The binder, a nanobody, covered part of a helix and the neighbouring loops on its target, a bacterial polymerase beta nucleotidyltransferase domain-containing protein.

Target sequence: MSLENRYKKILLDIINKKIPNCKVYLFGSRARQDHKSGSDFDLAIEAEKEISLLDILAIQNEIEETNIPVFVDIVDLKTASDLLKEEVKNEGILWQN

Starting nanobody and first incumbent: EVQLLESGGGEVQPGGSLRLSCAASGFTVSDSKMSWYRQAPGKQREWVSVIFPDGSTMYAESVKGRFTISRDNAKNTLYLQMSSLRAEDTAVYYCVRMARYGGGSFRGRRGYWGQGTLVTVKP

Computed backbone of the complex, before any changes:
């Protein structure tokens, strides 16, 4: 299993613990495949309702405790800007439905 | 207040060595995921290396075998030992505490960053 696939599993496990039944998209440079090995992971979460700030912070705190060496950006797709929503629509890779 | 103060940059010939230091205050380096990033003129910033709280380390492929990240917990200081320097290593080097932000819709750089120290590898 590739290192990126291991990180994907770790990240999805953390997200699912706090936000069950959500879609998760990879976007940004990793989704476009114009990234370097040290590029951020950019993740958009689509849930039934707006994700609370406390849940975002809890997810980010748990990510910090992992051995993932790069930054992981978490955004709530429901509250994201129209530009970000369009980026995810056009370039996003569905990690979890 | 979190502060990160880099030092040790300068001019060096190809094949030379430098040691960068990052004096930290406002937090404990050994409790944090700490990293070095660099940014060459006209380029995007690039991850270089990380040291985790448990002491394990990882490196970008471009620097593996030439750079060593370390820390001195008594001095609360992060280091980057650079050897076999090449022209492509020319950049401003940043000490970074990788920490969460409050905010879910934010794109861009997170964490606490120093002001940087310039390393120039002369041809």
């Amino acid at each position: 299993m590739s290192l990126e696939n291991r990180y994907k599993k770790i990240l999805l496990d953390i997200i699912n613990k706090k936000i069950p039944n959500c879609k998760v998209y990879l976007f940004g440079s990793r989704a476009r495949q114009d990234h370097k090995s040290g590029s951020d992971f950019d993740l958009a979460i689509e849930a039934e309702k707006e994700i609370s700030l406390l849940d975002i912070l809890a997810i980010q705190n748990e990510i910090e405790e992992t051995n993932i060496p790069v930054f992981v950006d978490i955004v709530d797709l429901k509250t994201a800007s129209d530009l970000l929503k369009e980026e995810v629509k056009n370039e996003g890779i569905l990690w979890q439905n | 207040e979190v502060q990160l103060l880099e030092s040790g940059g300068g001019e060096v010939q190809p094949g030379g060595s430098l040691r960068l230091s990052c004096a930290a205050s406002g937090f404990t380096v050994s409790d944090s995921k700490m990293s070095w990033y660099r940014q060459a003129p006209g380029k995007q910033r690039e991850w270089v290396s990380v040291i985790f709280p448990d002491g394990s380390t990882m490196y970008a492929e471009s620097v593996k075998g030439r750079f060593t990240i370390s820390r001195d917990n008594a001095k609360n200081t992060l280091y980057l030992q650079m050897s076999s320097l090449r022209a492509e290593d020319t950049a401003v080097y940043y000490c970074v505490r990788m920490a969460r932000y409050g905010g879910g819709s934010f794109r861009g750089r997170r964490g606490y960053w120093g002001q940087g120290t310039l390393v120039t590898v002369k041809p």

Numbering ran sequentially along each chain, with no antibody scheme. At the start, framework and CDR side chains gathered around hydrophobic target P69, V70 and F71, while binder K33 hydrogen-bonded to the nearby target backbone. All structures were computed, so every effect on binding was a prediction rather than a measurement.

## Mutant 1

D54N+G103E changed CDR2 D54, which grazed target N67, and CDR3 G103, which had no stable partner. With both installed, the binder was predicted to be far inferior. No reliable pose emerged, and the sparse original contacts did not explain why.

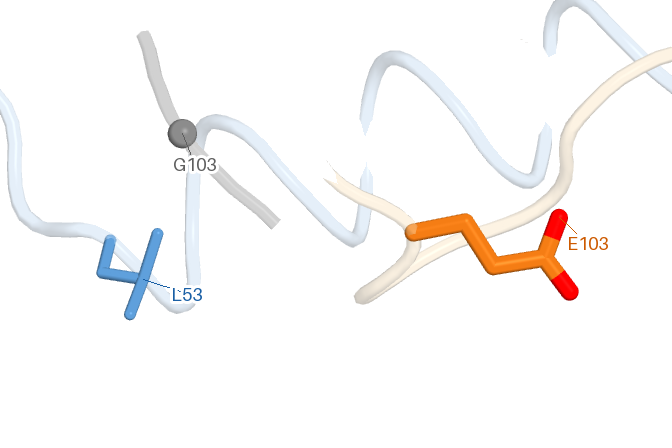
G103E near target L53, overlaid on the incumbent's pose, with the old side chain gray, the new one orange and target residues blue. These views use one predicted model apiece and draw its polar contacts as dashes; the discussion ignores those that don't recur across predictions.

## Mutant 2

V96L+M98Y+G104L+R110L reworked CDR3, where V96, M98 and R110 lay against target F71. M98 also met target V70, R110 formed a salt bridge with target D73, and G104 was free. The set was flagged as probably far looser than the incumbent. It could not be placed confidently, perhaps because packing around target F71 was disrupted.

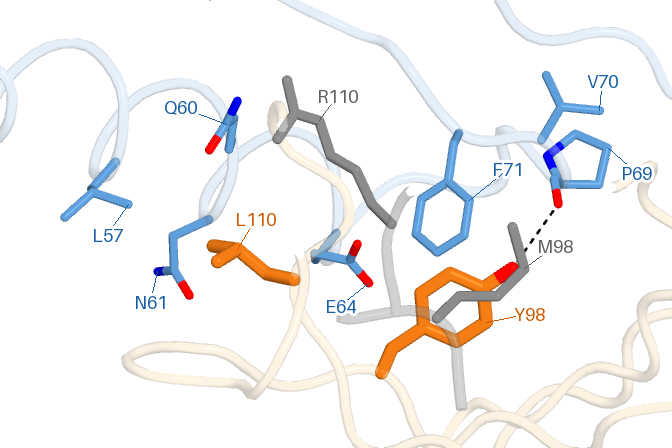
M98Y+R110L with target L57, Q60, N61, E64 and P69–F71.

## Mutant 3

F52L+M98D replaced the CDR2 ring lying on target N67–P69 and the methionine on target V70 and F71. Here is what the pair did: it sharply lowered predicted affinity. The pose became uncertain. Aspartate plausibly suited neither the hydrophobic patch nor acidic target E64 nearby.

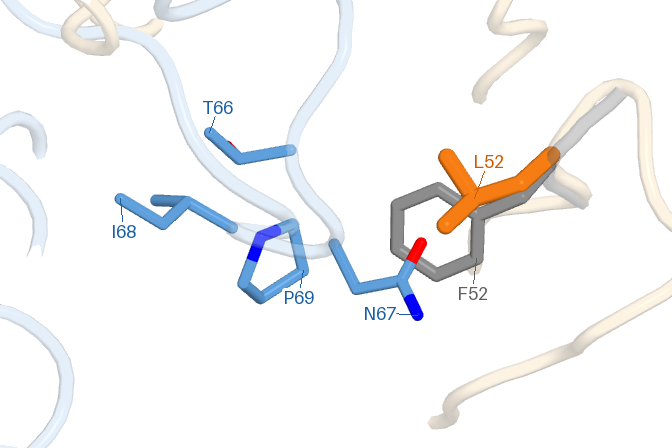
F52L overlaid on the incumbent's pose, with target T66–P69.

## Mutant 4

F52P+Y101H removed the same ring and a CDR3 tyrosine that brushed target L57. With these installed, the binder was expected to be inferior. P52 only skimmed target N67, and H101 held no lasting contact. Binder D54 gained a hydrogen bond to target N67, but K33 lost its bond to the target E64 backbone. Reduced loop packing probably contributed.

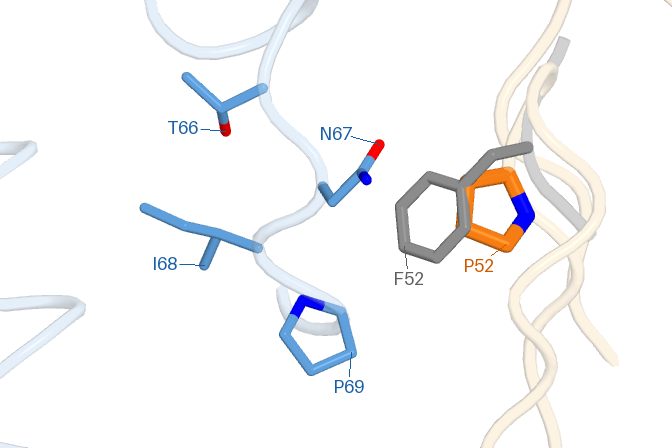
F52P beside target T66–P69.

## Mutant 5

M98R+A99V changed the CDR3 methionine on target V70 and F71 and an alanine grazing target E64 and F71. The pair was flagged as probably tighter in the model and became the incumbent.

In a shifted pose, R98 still packed against target F71, while forming a salt bridge with target E64 and a hydrogen bond to the P69 backbone. V99 merely brushed target E64. Binder K33 and R45 gained salt bridges to target E64 and D40 respectively, although K33 released the target T66 and I68 backbone and V50 slipped from target P69. Arginine's long stem and charged tip seemed suited to this boundary between hydrophobic and acidic surface, though neither mutation was tested alone.

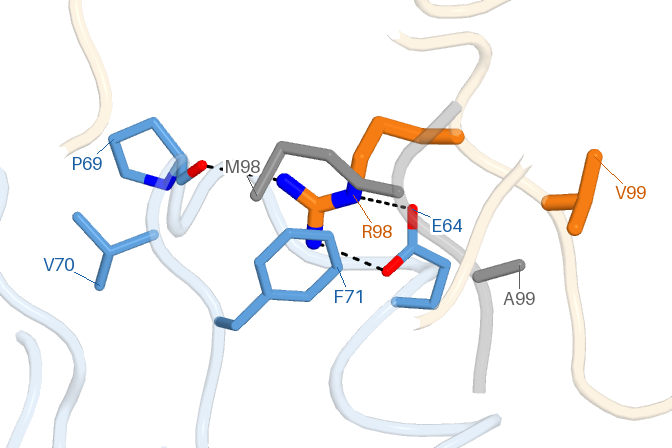
M98R+A99V with target E64 and P69–F71.

## Mutant 6

V50I+S56D altered CDR2, where V50 now scarcely reached target P69 and S56 had no partner. The modelled effect was to raise affinity, and both were carried forward. I50 packed against target P69, D56 stayed free, and binder K33 regained the target T66 backbone. Isoleucine's extra carbon probably filled a gap.

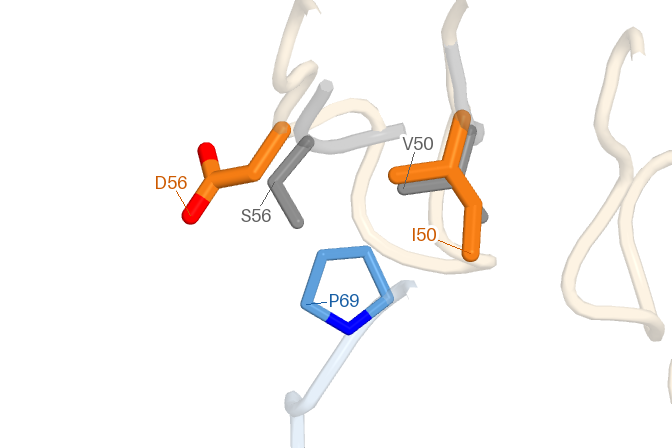
V50I+S56D with target P69.

## Mutant 7

K33N+Y101T shortened the CDR1 lysine holding target E64 and T66 and the tyrosine resting on target L57 and N61. With both in place, the binder was predicted to be much poorer. No dependable pose remained. Asparagine lacks lysine's reach and charge, which may have mattered at target E64.

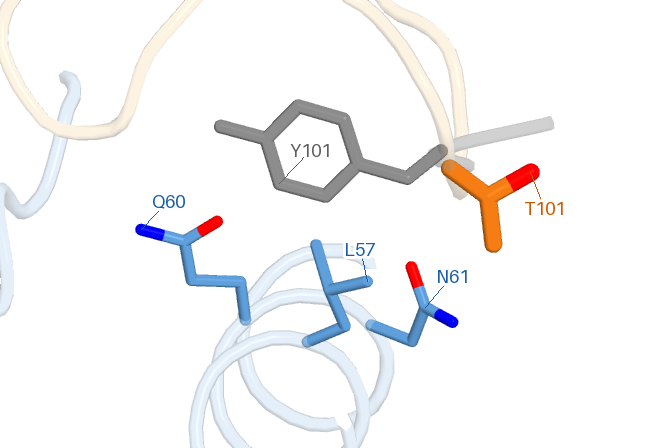
Y101T with target L57, Q60 and N61.

## Mutant 8

R98I+R100Y+F106L+R110L removed the CDR3 arginines bonded to target E64, E65 and Q60 respectively, plus a phenylalanine grazing target L53. The set was flagged as probably much looser than the incumbent. The pose moved: I98, Y100 and L110 all met target F71, and L106 was free. The salt bridges to target E64 and E65 disappeared, suggesting that hydrophobic packing could not replace charge pairing.

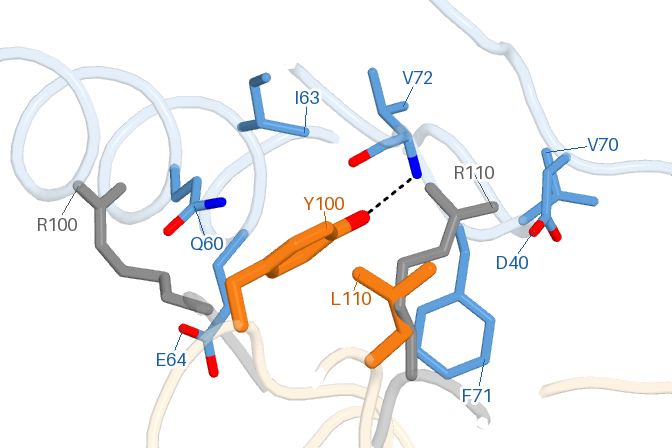
R100Y+R110L with target D40, Q60, I63, E64 and V70–V72, the old binder overlaid on the new pose.

## Mutant 9

I50L+F52R changed the CDR2 residues resting on target P69 and N67 respectively. Here is what that did: it left predicted affinity about unchanged, and the incumbent stayed. L50 still covered target P69, and R52 added a hydrogen bond to target N67. Binder R45 gained a salt bridge to target D73 while K33 lost target T66, so gains and losses may have cancelled.

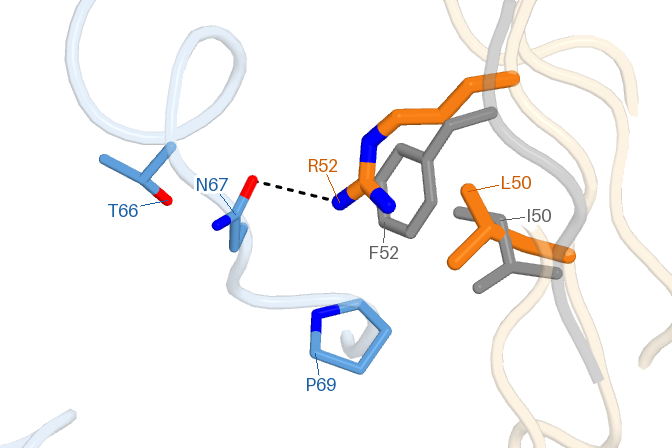
I50L+F52R with target T66, N67 and P69.

## Mutant 10

K33Y+I50K+F52V+V99Y replaced the lysine on target E64 and T66, the CDR2 pair on target P69 and N67, and the valine skimming target E64. With all installed, the binder was computed to be far inferior. It had no trustworthy pose. Losing charge beside target E64 and adding it against the nonpolar proline were both plausible causes.

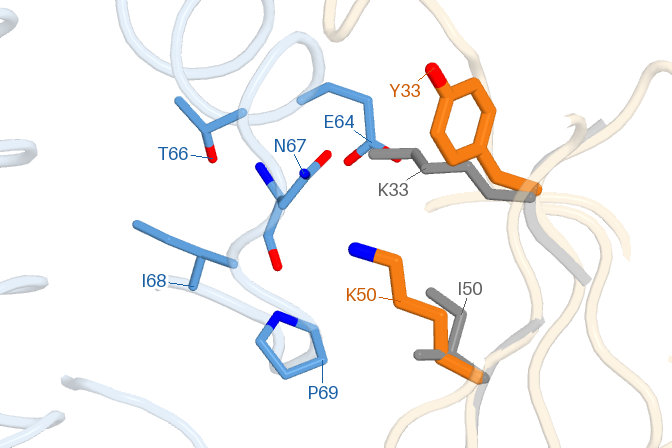
K33Y+I50K overlaid on the incumbent's pose, with target E64 and T66–P69.

## Mutant 11

M58Y+Y101T changed a CDR2 methionine on target P69 and the tyrosine on target L57 and N61. The pair was flagged as probably far looser. Both Y58 and binder I50 came off target P69, while T101 kept only its backbone hydrogen bond to target N61. Packing lost on both loop and helix likely contributed.

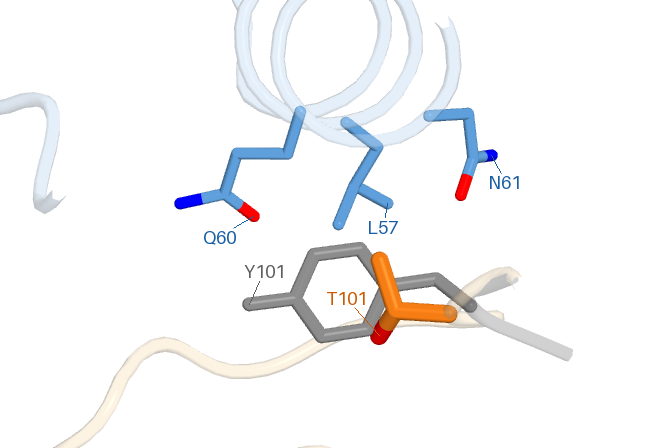
Y101T beside target L57, Q60 and N61.

## Mutant 12

I50V+R109K trimmed the isoleucine on target P69 and swapped an unengaged CDR3 arginine. The effect was to lower predicted affinity. K109 reached target F71 and paired with target D73, but V50 hardly met target P69, and binder Y101 lost packing on target L57 and its bond to N61. The losses apparently outweighed the new salt bridge.

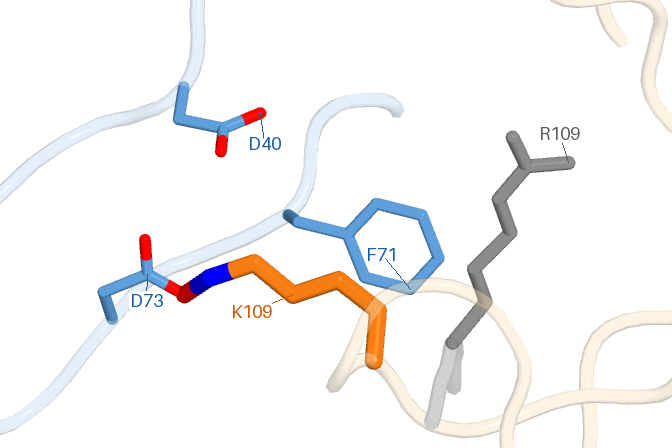
R109K with target D40, F71 and D73.

## Mutant 13

V99N+R100Q replaced the valine grazing target E64 and the arginine that lay on target N61 and paired with E65. With these installed, a far inferior binder was predicted. N99 remained marginal, Q100 had no steady partner, and binder K33, Y101 and R110 lost hydrogen bonds. The salt bridge to target E65 may have helped hold CDR3 against the helix.

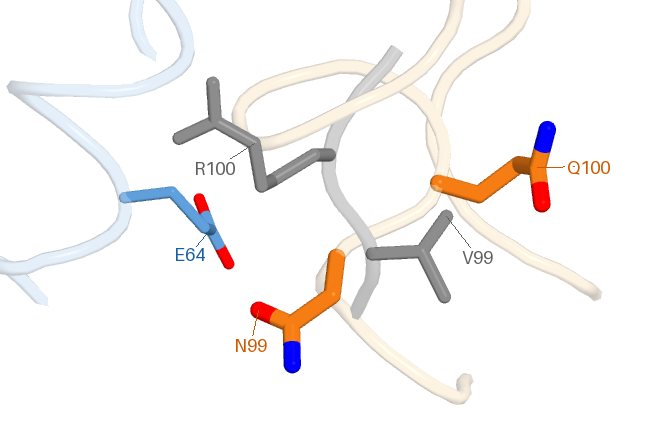
V99N+R100Q with target E64, the old binder overlaid on the new pose.

## Mutant 14

I50L+V99R changed the residue packed against target P69 and the one brushing target E64. The pair was flagged as probably looser than the incumbent. Both contacts persisted. Binder Y37 gained a bond to the target F71 backbone, while K33 lost target T66 and binder E61 lost packing on target S37. The contacts gave no clear explanation.

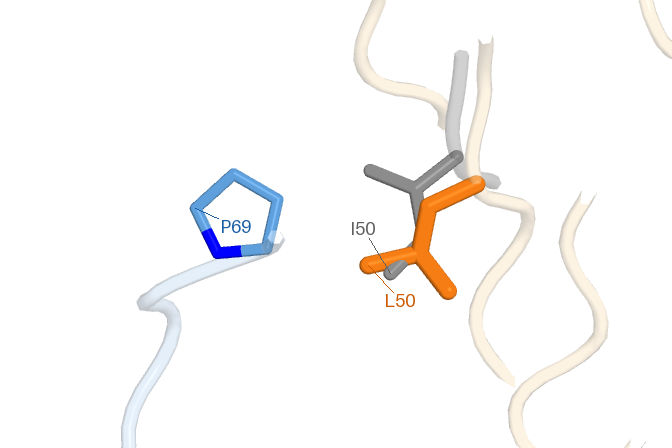
I50L against target P69.

## Mutant 15

R100Q+Y101N altered the arginine paired with target E65 and the tyrosine on target L57 and N61. Here is what the pair did: it greatly lowered modelled affinity. Q100 moved to bond with the target V70 and V72 backbone, and N101 bonded to target N61. The salt bridge to target E65 vanished, as did binder R98's to target E64, and neutral hydrogen bonds seemed poor compensation.

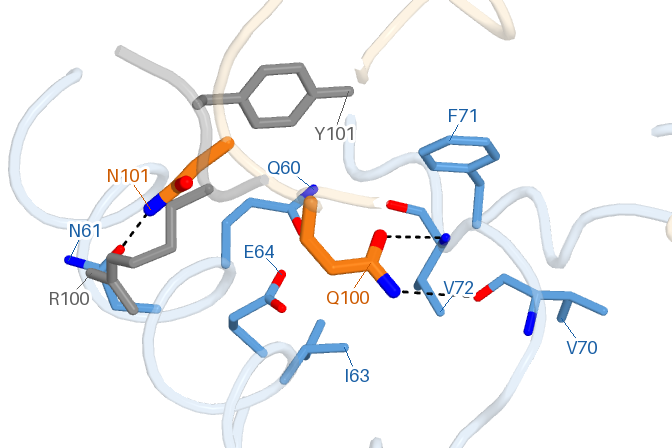
R100Q+Y101N with target Q60, N61, I63, E64 and V70–V72, the old binder overlaid on the new pose.

## Mutant 16

R98H+V99K changed the arginine spanning target E64, P69 and F71 and its neighbour, which grazed target E64. With both installed, the binder was expected to be much weaker. In a shifted pose, K99 paired with target E64, but H98 kept only target F71. Binder K33 lost its salt bridge and W47 its backbone bond to target G38. Where the positive charge sat appeared to matter.

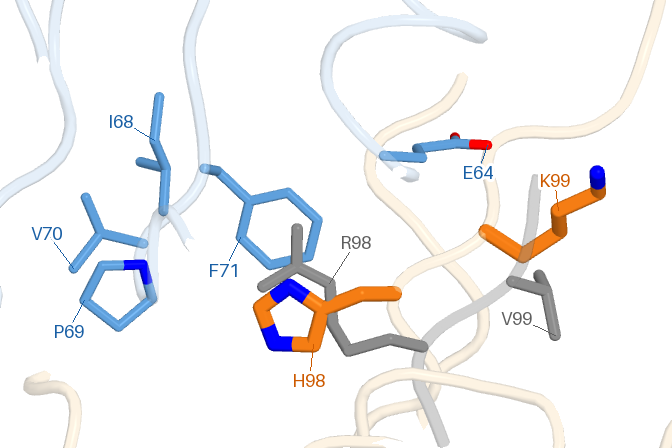
R98H+V99K with target E64 and I68–F71.

## Mutant 17

V29I+F52Y+F106P+R110G changed a free CDR1 valine, the ring on target N67, the ring grazing target L53, and the arginine on target Q60 and F71. The set was flagged as probably tighter in the model and became the incumbent.

Y52 kept its packing and added a hydrogen bond to the target N67 backbone. I29 and P106 were unengaged, and G110 only skimmed target F71, whose backbone gained a bond from binder Y37. Binder Y101 left target L57. The new hydrogen bonds may have helped, but no single mutation could be credited.

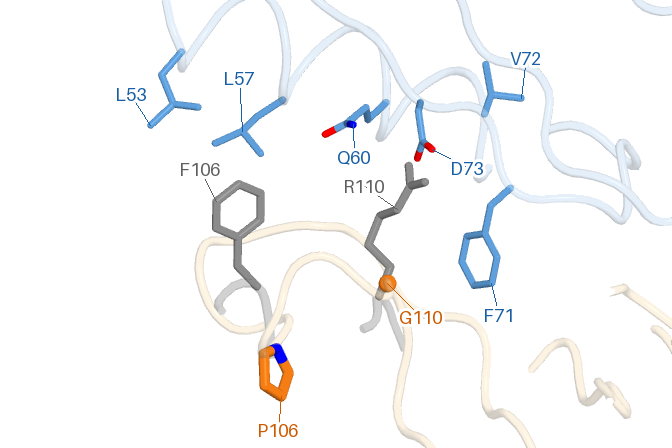
F106P+R110G with target L53, L57, Q60 and F71–D73.

## Mutant 18

K33H+Y52H+R98Y+R100H replaced the tyrosine on target N67 and the basic residues paired with target E64 and E65. The effect was a steep fall in predicted affinity. No convincing pose was found, presumably because tyrosine and mostly neutral histidine could not sustain the salt bridges.

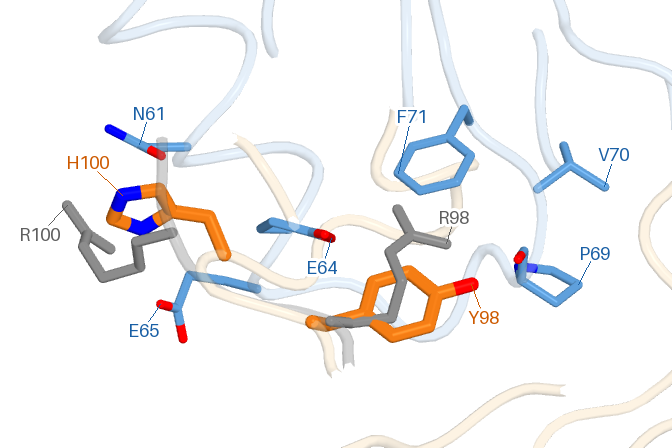
R98Y+R100H overlaid on the incumbent's pose, with target N61, E64, E65 and P69–F71.

## Final design

Mutant 17 was the best overall, carrying V29I+V50I+F52Y+S56D+M98R+A99V+F106P+R110G, and was predicted to bind far better than the start.

Final sequence: EVQLLESGGGEVQPGGSLRLSCAASGFTISDSKMSWYRQAPGKQREWVSIIYPDGDTMYAESVKGRFTISRDNAKNTLYLQMSSLRAEDTAVYYCVRRVRYGGGSPRGRGGYWGQGTLVTVKP

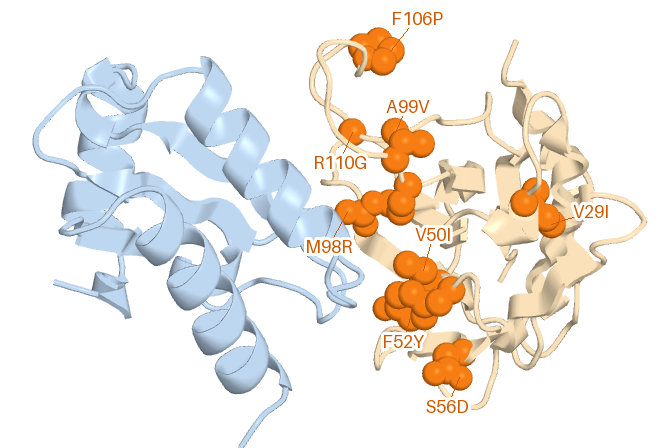
The final complex, with the target pale blue, the binder pale orange and side chains that differ from the start as orange spheres.

The predictions favored long, positive side chains facing the acidic helix: binder K33 and R98 at target E64, and R100 at target E65, with Y101 packed alongside. On the adjoining loop they favored aliphatic packing from I50 and M58 on target P69, and a large residue at binder position 52, with tyrosine able to bond to the target N67 backbone. Framework Y37, R45 and W113 surrounded target F71, while binder E46, W47 and E61 held target K36–G38.

They disfavored mutants that neutralized binder positions 33, 98 or 100, shrank 52 or 101, or loosened the packing on target P69, although each such change came with others. Binder R110 was dispensable in the final combination, and new contacts elsewhere did not make up for lost salt bridges to target E64 and E65.